The starting design was a helical minibinder of 68 residues, modelled against a bacterial calpastatin.

Target sequence: MNDPYHLQRFVDAQQPIFRKVCRELKDGRKQSHWMWFIFPQISGLGQSEMAHKFAISSREEAEAYLKHPILGSRLLECSRIVAALGGRSIEDIFEYPDTMKFRSSMTLFAHVTAGNKVFNDCLRKYFKGEPDPFTLARISHRIEE

Starting binder sequence: MVSLKEVEERVEKIKSRGYPFKLDEKQDAVWFLTSNGVKLSLKDLEEVEKAKSFDELAEWGKEVVKKN

Structure prediction before any mutation:
């Protein structure tokens, strides 16, 4: 009844393939097409129909996503698998441009979570601790030097 | 740290992947600069979003490097 952000679209997309997603991530290499709805980004970054469908519209939608009993736990699980991989660069795990999408997703959820370390752990491990400034600019609406 | 030649080489690498010029390509260039210690202002980010081609991306990156 009350799904004001229509998060069901993520549940529906993930349901048939989530086990395959986890297997690919544990093997250390994404091989099928699921980036948009497993590691979502803030709106305005992607141009495709899939990017628009699975864009996170706001900070509030990202918070709702993390609090969602299915989606939040799945995002944490997938992110923890990626954080735990050894001996791989991010380019080994995600082919371009998905490397940039993963960085953007980790930046978004690191910014809106109070307690989950894994998103910043991925940024530290794979991106020298550097968040995606395009994502931060879209979340914050502030102009700062 | 980052030379003007290295900016040109990175943009040529991005271009050589064969994707259309979109935000992902700008994100790669930004990542290259920041991961190598170049500081970007909000104005720099606004300017790169306005770039319309790989040539403009390269010119933007070189201007940013000159300022650092």

All structures and binding effects described here were predicted by computation, and none was measured.

The binder's second helix formed most of the interface. Its L23 lay against target L45 and F134, D24 formed a salt bridge with target K101, Q27 hydrogen-bonded to target S104 and D132, and W31 covered a patch around target M100 and R103. On one flank, binder R17, Y19, E25 and D28 gathered around target Y96. On the other, V30 joined L45, V48 and E49 of the third helix against target F134. Both chains had a leucine numbered 45, but substitutions always refer to the binder.

Variant L23Y/K26F/E49W behaved in the prediction as a badly compromised binder. L23 and E49 had rested on target F134, which K26 only grazed, and E49 had paired with target R138. Aromatic rings at all these positions may have crowded F134, but no reliable bound arrangement emerged to show it. The starting design remained the current lead.

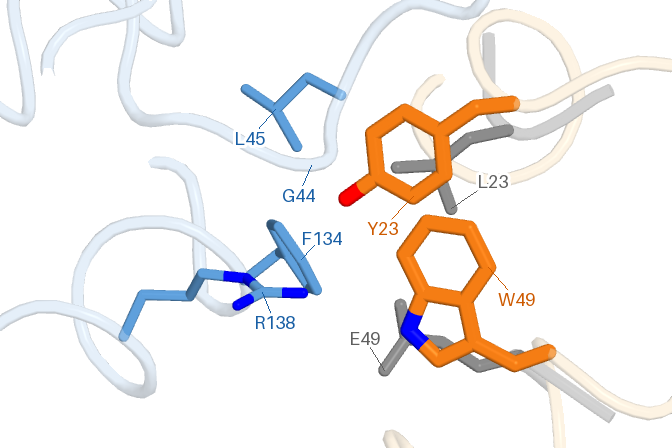
L23Y and E49W are shown near target G44, L45, F134 and R138, with old side chains gray, new ones orange and target residues blue. The close-ups each come from a single predicted structure, whose polar contacts are dashed; a bond that most other predictions lack is treated as absent in the text.

For L23F/Q27R/L42V, the predicted verdict was favorable. F23 kept the contacts with target L45 and F134, plausibly offering a broader nonpolar face. The longer R27 still hydrogen-bonded to target S104 but exchanged D132 for Q41, while V42 gave up the leucine's contacts with target R142 and I143. Elsewhere, binder T34 gained a hydrogen bond to target R103 and D24 lost its salt bridge. The substitutions shared the credit and went forward as the current lead.

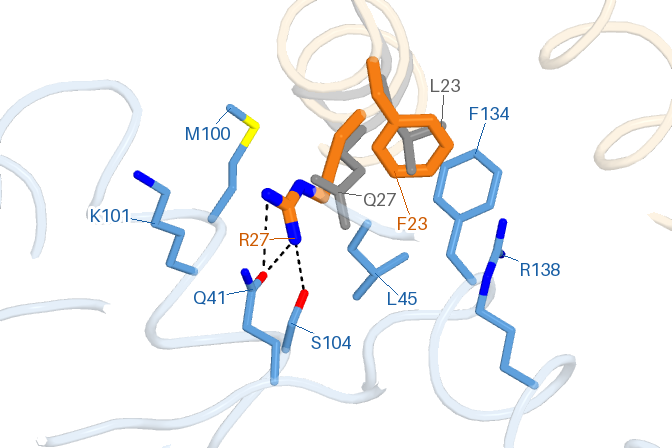
Q27R and L23F are shown with target Q41, L45, M100, S104 and F134.

Modelling L4F/W31Y/T34M suggested better binding to the target. Y31 retained the tryptophan's packing against target M100 and R103 and added a hydrogen bond to D132, so a ring bearing a hydroxyl seemed to suit this partly polar patch. M34 traded the threonine's bond to R103 for nonpolar contact with target P133, which binder V30 stopped touching. Position 4, in the first helix, stayed clear of the target. This variant became the current lead.

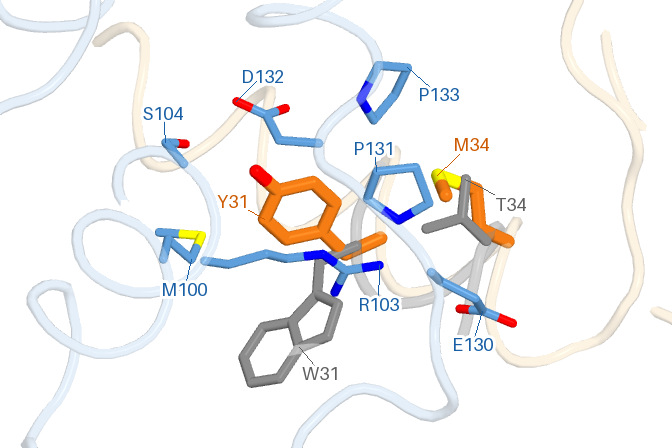
W31Y and T34M are shown with target M100, R103, D132 and P133.

M34V/L45E was a large predicted loss for binding. Binder M34 and L45 had both covered target P133, with the leucine also meeting F134. Shortening one and charging the other probably undermined this hydrophobic contact, although the variant could not be placed with confidence.

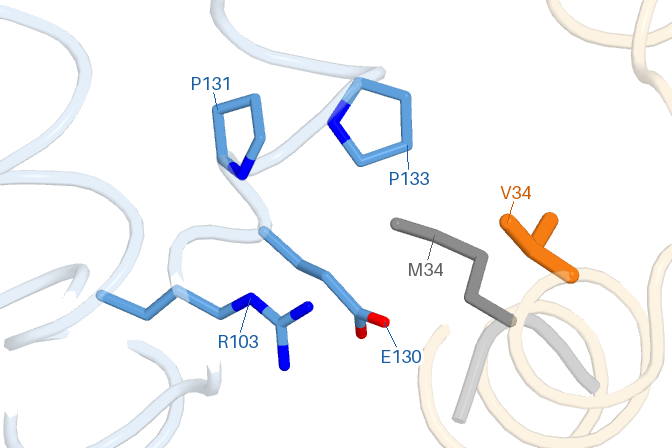
M34V is overlaid on the earlier design's pose beside target R103, E130, P131 and P133.

Variant R17P/F23H was computed to be a much weaker binder. P17 lost the arginine's contact with target Y96, and nearby binder Y19 let go of it too, perhaps because proline distorted the first helix. H23 still lay against target L45 and F134, but its ring was more polar, and the backbone hydrogen bond that F23 made with target Q47 was gone.

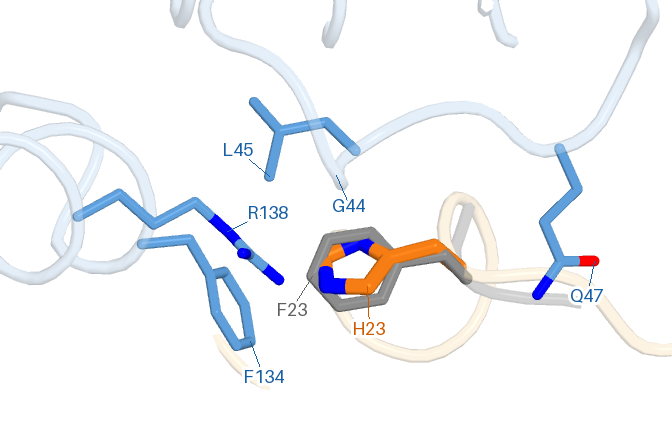
F23H is shown with target L45, Q47 and F134.

For R17A/M34E/L45F, the computed verdict was strongly unfavorable. A17 still touched target Y96. E34 exchanged packing on target P133 for a salt bridge with R103, but sat close to the like charge of E130. F45 kept target P133 and lost F134, while binder Y31 lost its hold on target D132. A new salt bridge was evidently not enough to offset the other changes.

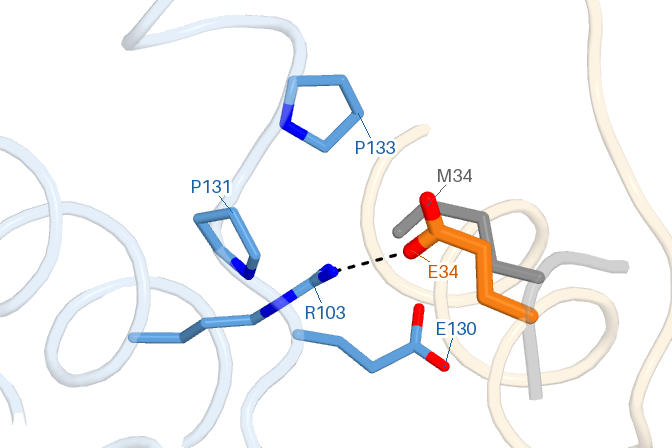
M34E is shown among target R103, E130, P131 and P133.

Modelling E25N/Y31E/L45V suggested far poorer binding. N25 only brushed target Y96, where the glutamate had made a hydrogen bond. E31 formed a salt bridge with target R103 but gave up the tyrosine's packing and its bond to D132, and it approached the negative target E91. V45 still met target P133 and F134, so the contacts pointed more toward positions 25 and 31.

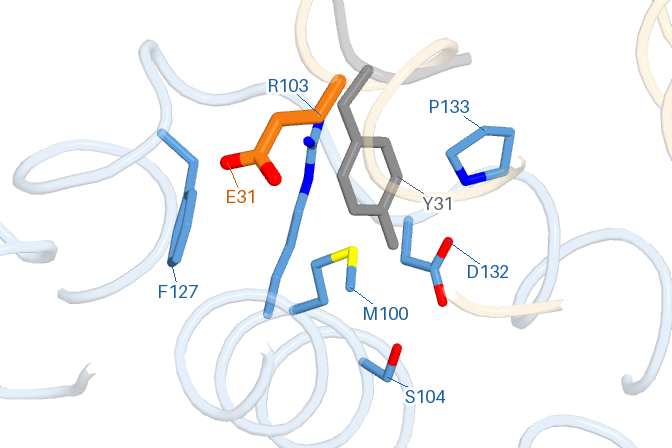
Y31E is shown with target M100, R103, S104 and D132.

R17E/Y31R was a heavy loss for predicted binding, and no dependable complex was found. It reversed the charge beside target Y96 and removed the ring that had lain against target M100, R103 and D132. An arginine at position 31 might also have been repelled by R103.

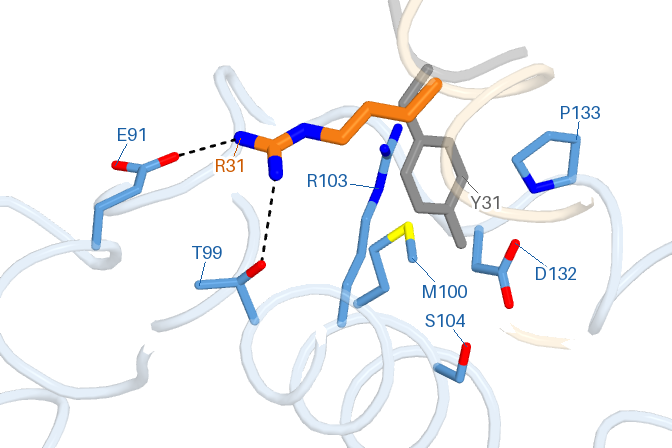
Y31R is shown with target E91, M100, R103 and D132.

Variant R27D/D28E/L45Q behaved in the model as a severely compromised binder, with no settled position on the target. Aspartate was probably too short to reproduce the bonds from R27 to target Q41, S104 and the backbone of M100. The other substitutions lengthened an acid that had rested on target Y96 and put a polar amide where leucine had covered target P133 and F134.

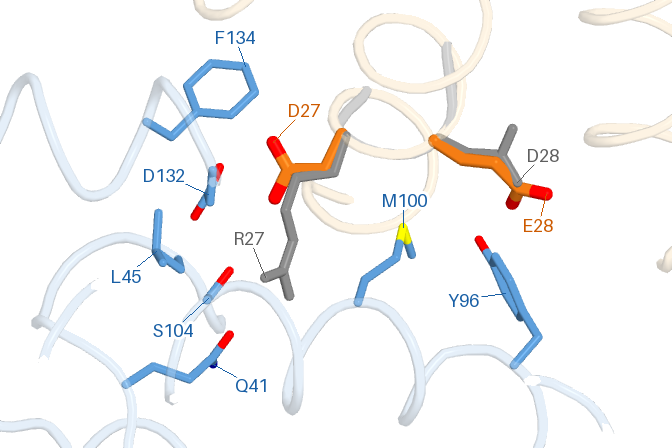
R27D and D28E are overlaid on the earlier design's pose near target Q41, Y96, M100 and S104.

For V30G/E49L, the predicted verdict was sharply unfavorable. Both original residues had touched target F134. Glycine removed one side chain and may have loosened the second helix, while leucine could not keep the salt bridge with target R138. The binder's placement was too uncertain to reveal any new contacts.

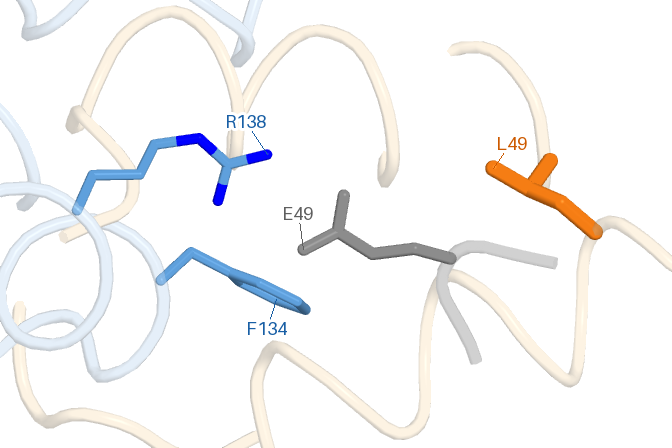
E49L is overlaid on the earlier design's pose beside target F134 and R138.

Modelling V30G/L45I/E49L also suggested much poorer binding, again without a trustworthy complex. Adding a β-branched isoleucine where binder L45 had met target P133 and F134 did not rescue the previous pair. Because that pair had already fared so badly, the result said little about isoleucine itself.

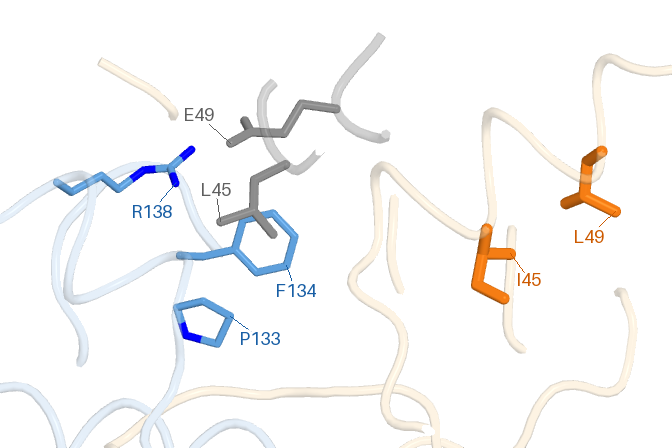
E49L and L45I are overlaid on the earlier design's pose near target P133, F134 and R138.

Y31W/S35R/L45E was a major loss for computed binding and left the binding mode unresolved. Tryptophan had been accommodated at position 31 in the starting design, though it lacked the tyrosine's bond to target D132, and S35 had only skimmed target K128 and E130. A charge facing target P133 and F134 was again a plausible cause, but L45E was never tested alone.

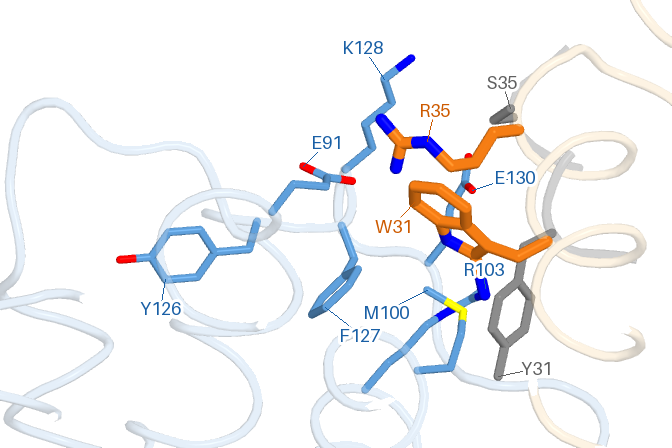
Y31W and S35R are shown with target M100, R103, F127, K128 and E130.

Variant D24F/V30W/L45M was predicted to be a far weaker binder. D24 had fitted against target P97 and M100, and binder V30 and L45 against target F134. All the replacements were hydrophobic, but the large rings may have lacked room. No convincing complex was available to check that idea.

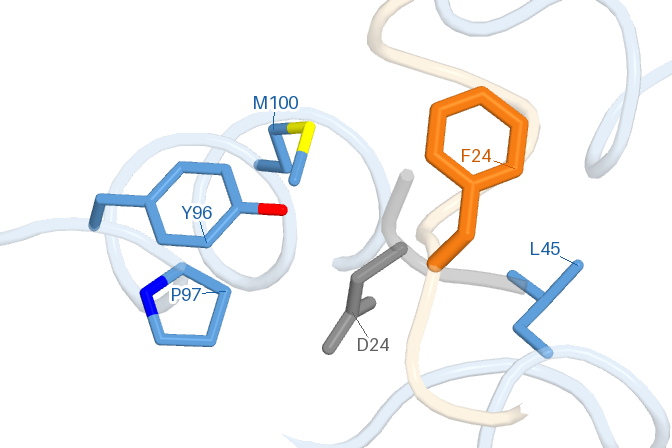
D24F is overlaid on the earlier design's pose beside target L45, Y96, P97 and M100.

For R10K/E49R, the computed verdict was favorable. R49 gave up the glutamate's contact with target F134 and its salt bridge with R138, and instead hydrogen-bonded to the backbone of target G44, a role suited to a long donor side chain. Binder Y31, V42 and L45 gained contacts with target P133, R142 and I143, respectively. Position 10 made no lasting contact before or after, so E49R was the likelier contributor, though it was not isolated. Both substitutions entered the current lead.

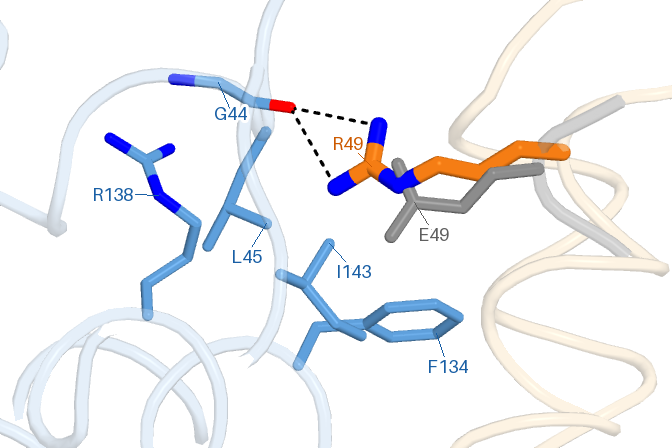
E49R is shown with target G44, F134, R138 and I143.

Modelling R17K/Y19M/R27I suggested greatly reduced binding and gave no reliable placement. Binder R17 and the loop residue Y19 had both leaned on target Y96, and methionine removed an aromatic partner there. The isoleucine side chain could not replace the hydrogen bonds from R27 to target Q41 and S104, which may have mattered more.

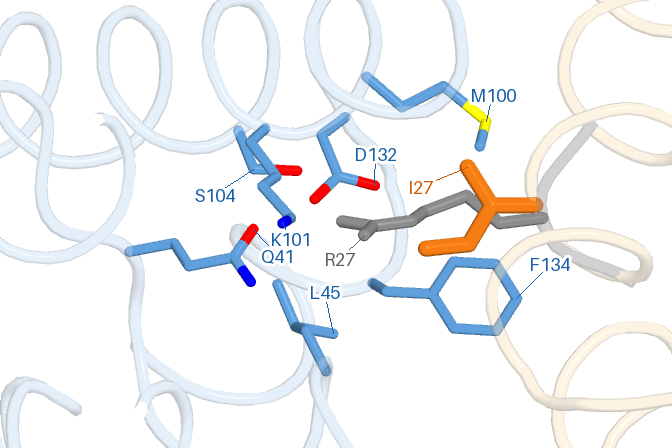
R27I is overlaid on the earlier design's pose among target Q41, M100, S104 and F134.

D24R/E25R/E46M was a steep predicted loss for binding. D24 had touched target P97 and M100, E25 had hydrogen-bonded to target Y96, and E46 in the third helix had met target I143. Replacing these acids changed both shape and charge, and with the complex poorly defined, the contacts could not tell which was responsible.

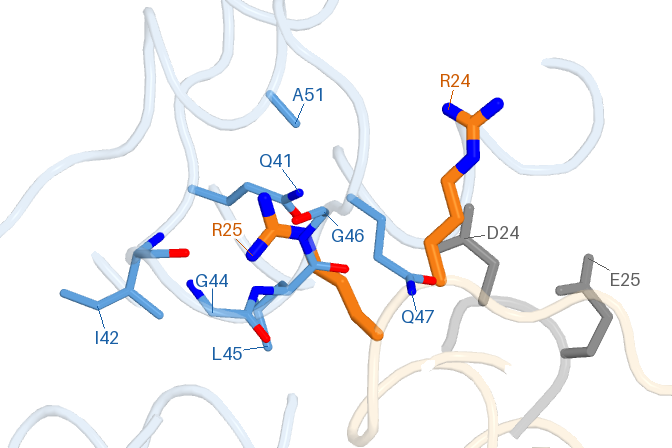
D24R and E25R are overlaid on the earlier design's pose near target Q41, G44, L45 and Q47.

Variant F23L/R27P/D28E behaved in the prediction as a deeply compromised binder whose position remained uncertain. It restored the smaller leucine beside target L45 and F134 and lengthened the acid beside target Y96 and M100. Proline was the most suspect change, since it removed the arginine's hydrogen bonds and could have kinked the main binding helix.

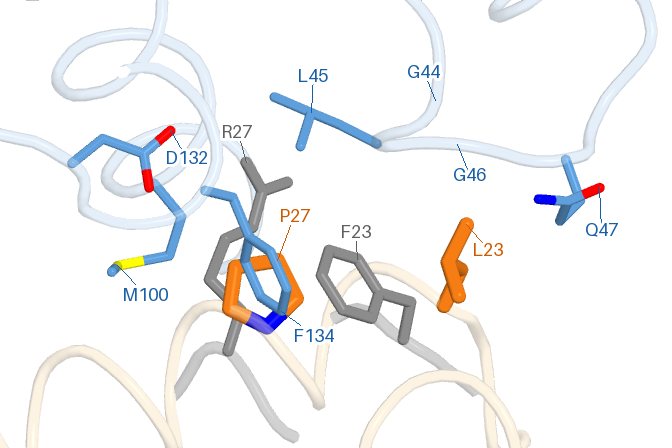
R27P and F23L are shown with target L45, Q47, M100, D132 and F134.

For M34T/R49E/K67R, the predicted verdict was strongly unfavorable. T34 recovered its hydrogen bond to target R103, and E49 its contacts with target F134 and R138. In exchange, the methionine's packing on target P133 and the arginine's bond to target G44 disappeared, and binder Y31 lost its hydrogen bonds to target S104 and D132. Position 67, in the fourth helix, stayed off the interface, so the reversions were the more plausible cause.

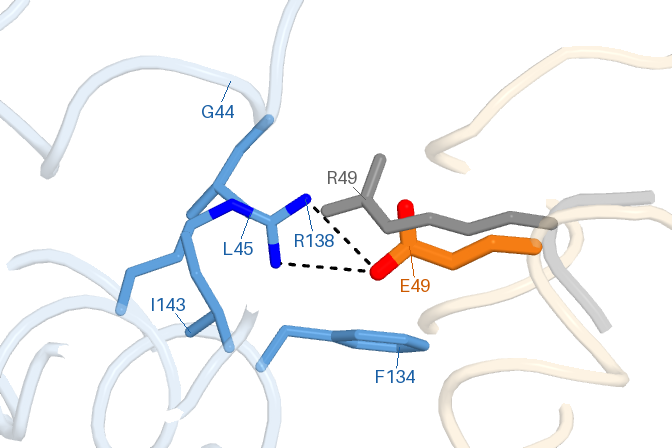
R49E is shown with target G44, F134, R138 and I143.

The best design overall therefore carried L4F/R10K/L23F/Q27R/W31Y/T34M/L42V/E49R. It was predicted to bind far better than the starting design, with a confidently modelled interface.

Final binder sequence: MVSFKEVEEKVEKIKSRGYPFKFDEKRDAVYFLMSNGVKLSVKDLEEVRKAKSFDELAEWGKEVVKKN

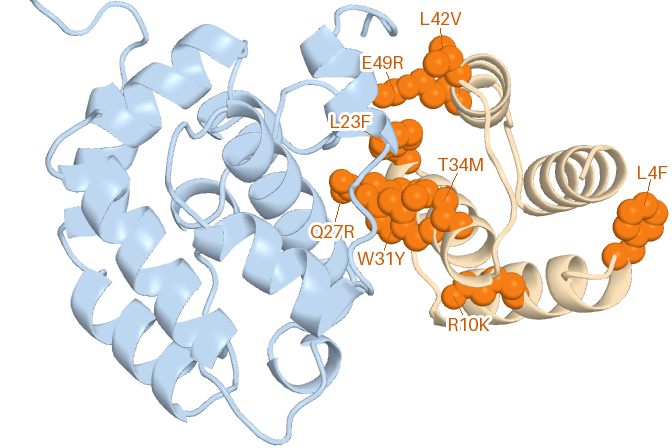
The whole final complex is shown with the target in pale blue, the binder in pale orange and the side chains that differ from the start as orange spheres.

Taken together, the predictions favored an intact second helix that combined nonpolar packing with well-placed hydrogen bonds. That meant a hydrophobic ring at binder position 23 against target L45 and F134, a long donor such as arginine at 27 reaching target Q41 and S104, and tyrosine at 31 lying on target M100 and R103 while bonding to S104 and D132. Around target P133 and F134, they favored the moderately sized nonpolar side chains of binder V30, M34, L45 and V48. At the edges, the best design had arginine at 49 reaching the backbone of target G44 and kept binder R17, Y19, E25 and D28 around target Y96.

Because substitutions always came in groups, these preferences remained inferences. The predictions disfavored variants that put proline or glycine in the contacting helices, polar residues at binder position 45, charges at 31, an acid at 34, or bulky side chains at 24 and 30. They also gave no reason to pursue a salt bridge with target R103 or R138 at the expense of the surrounding packing and hydrogen bonds.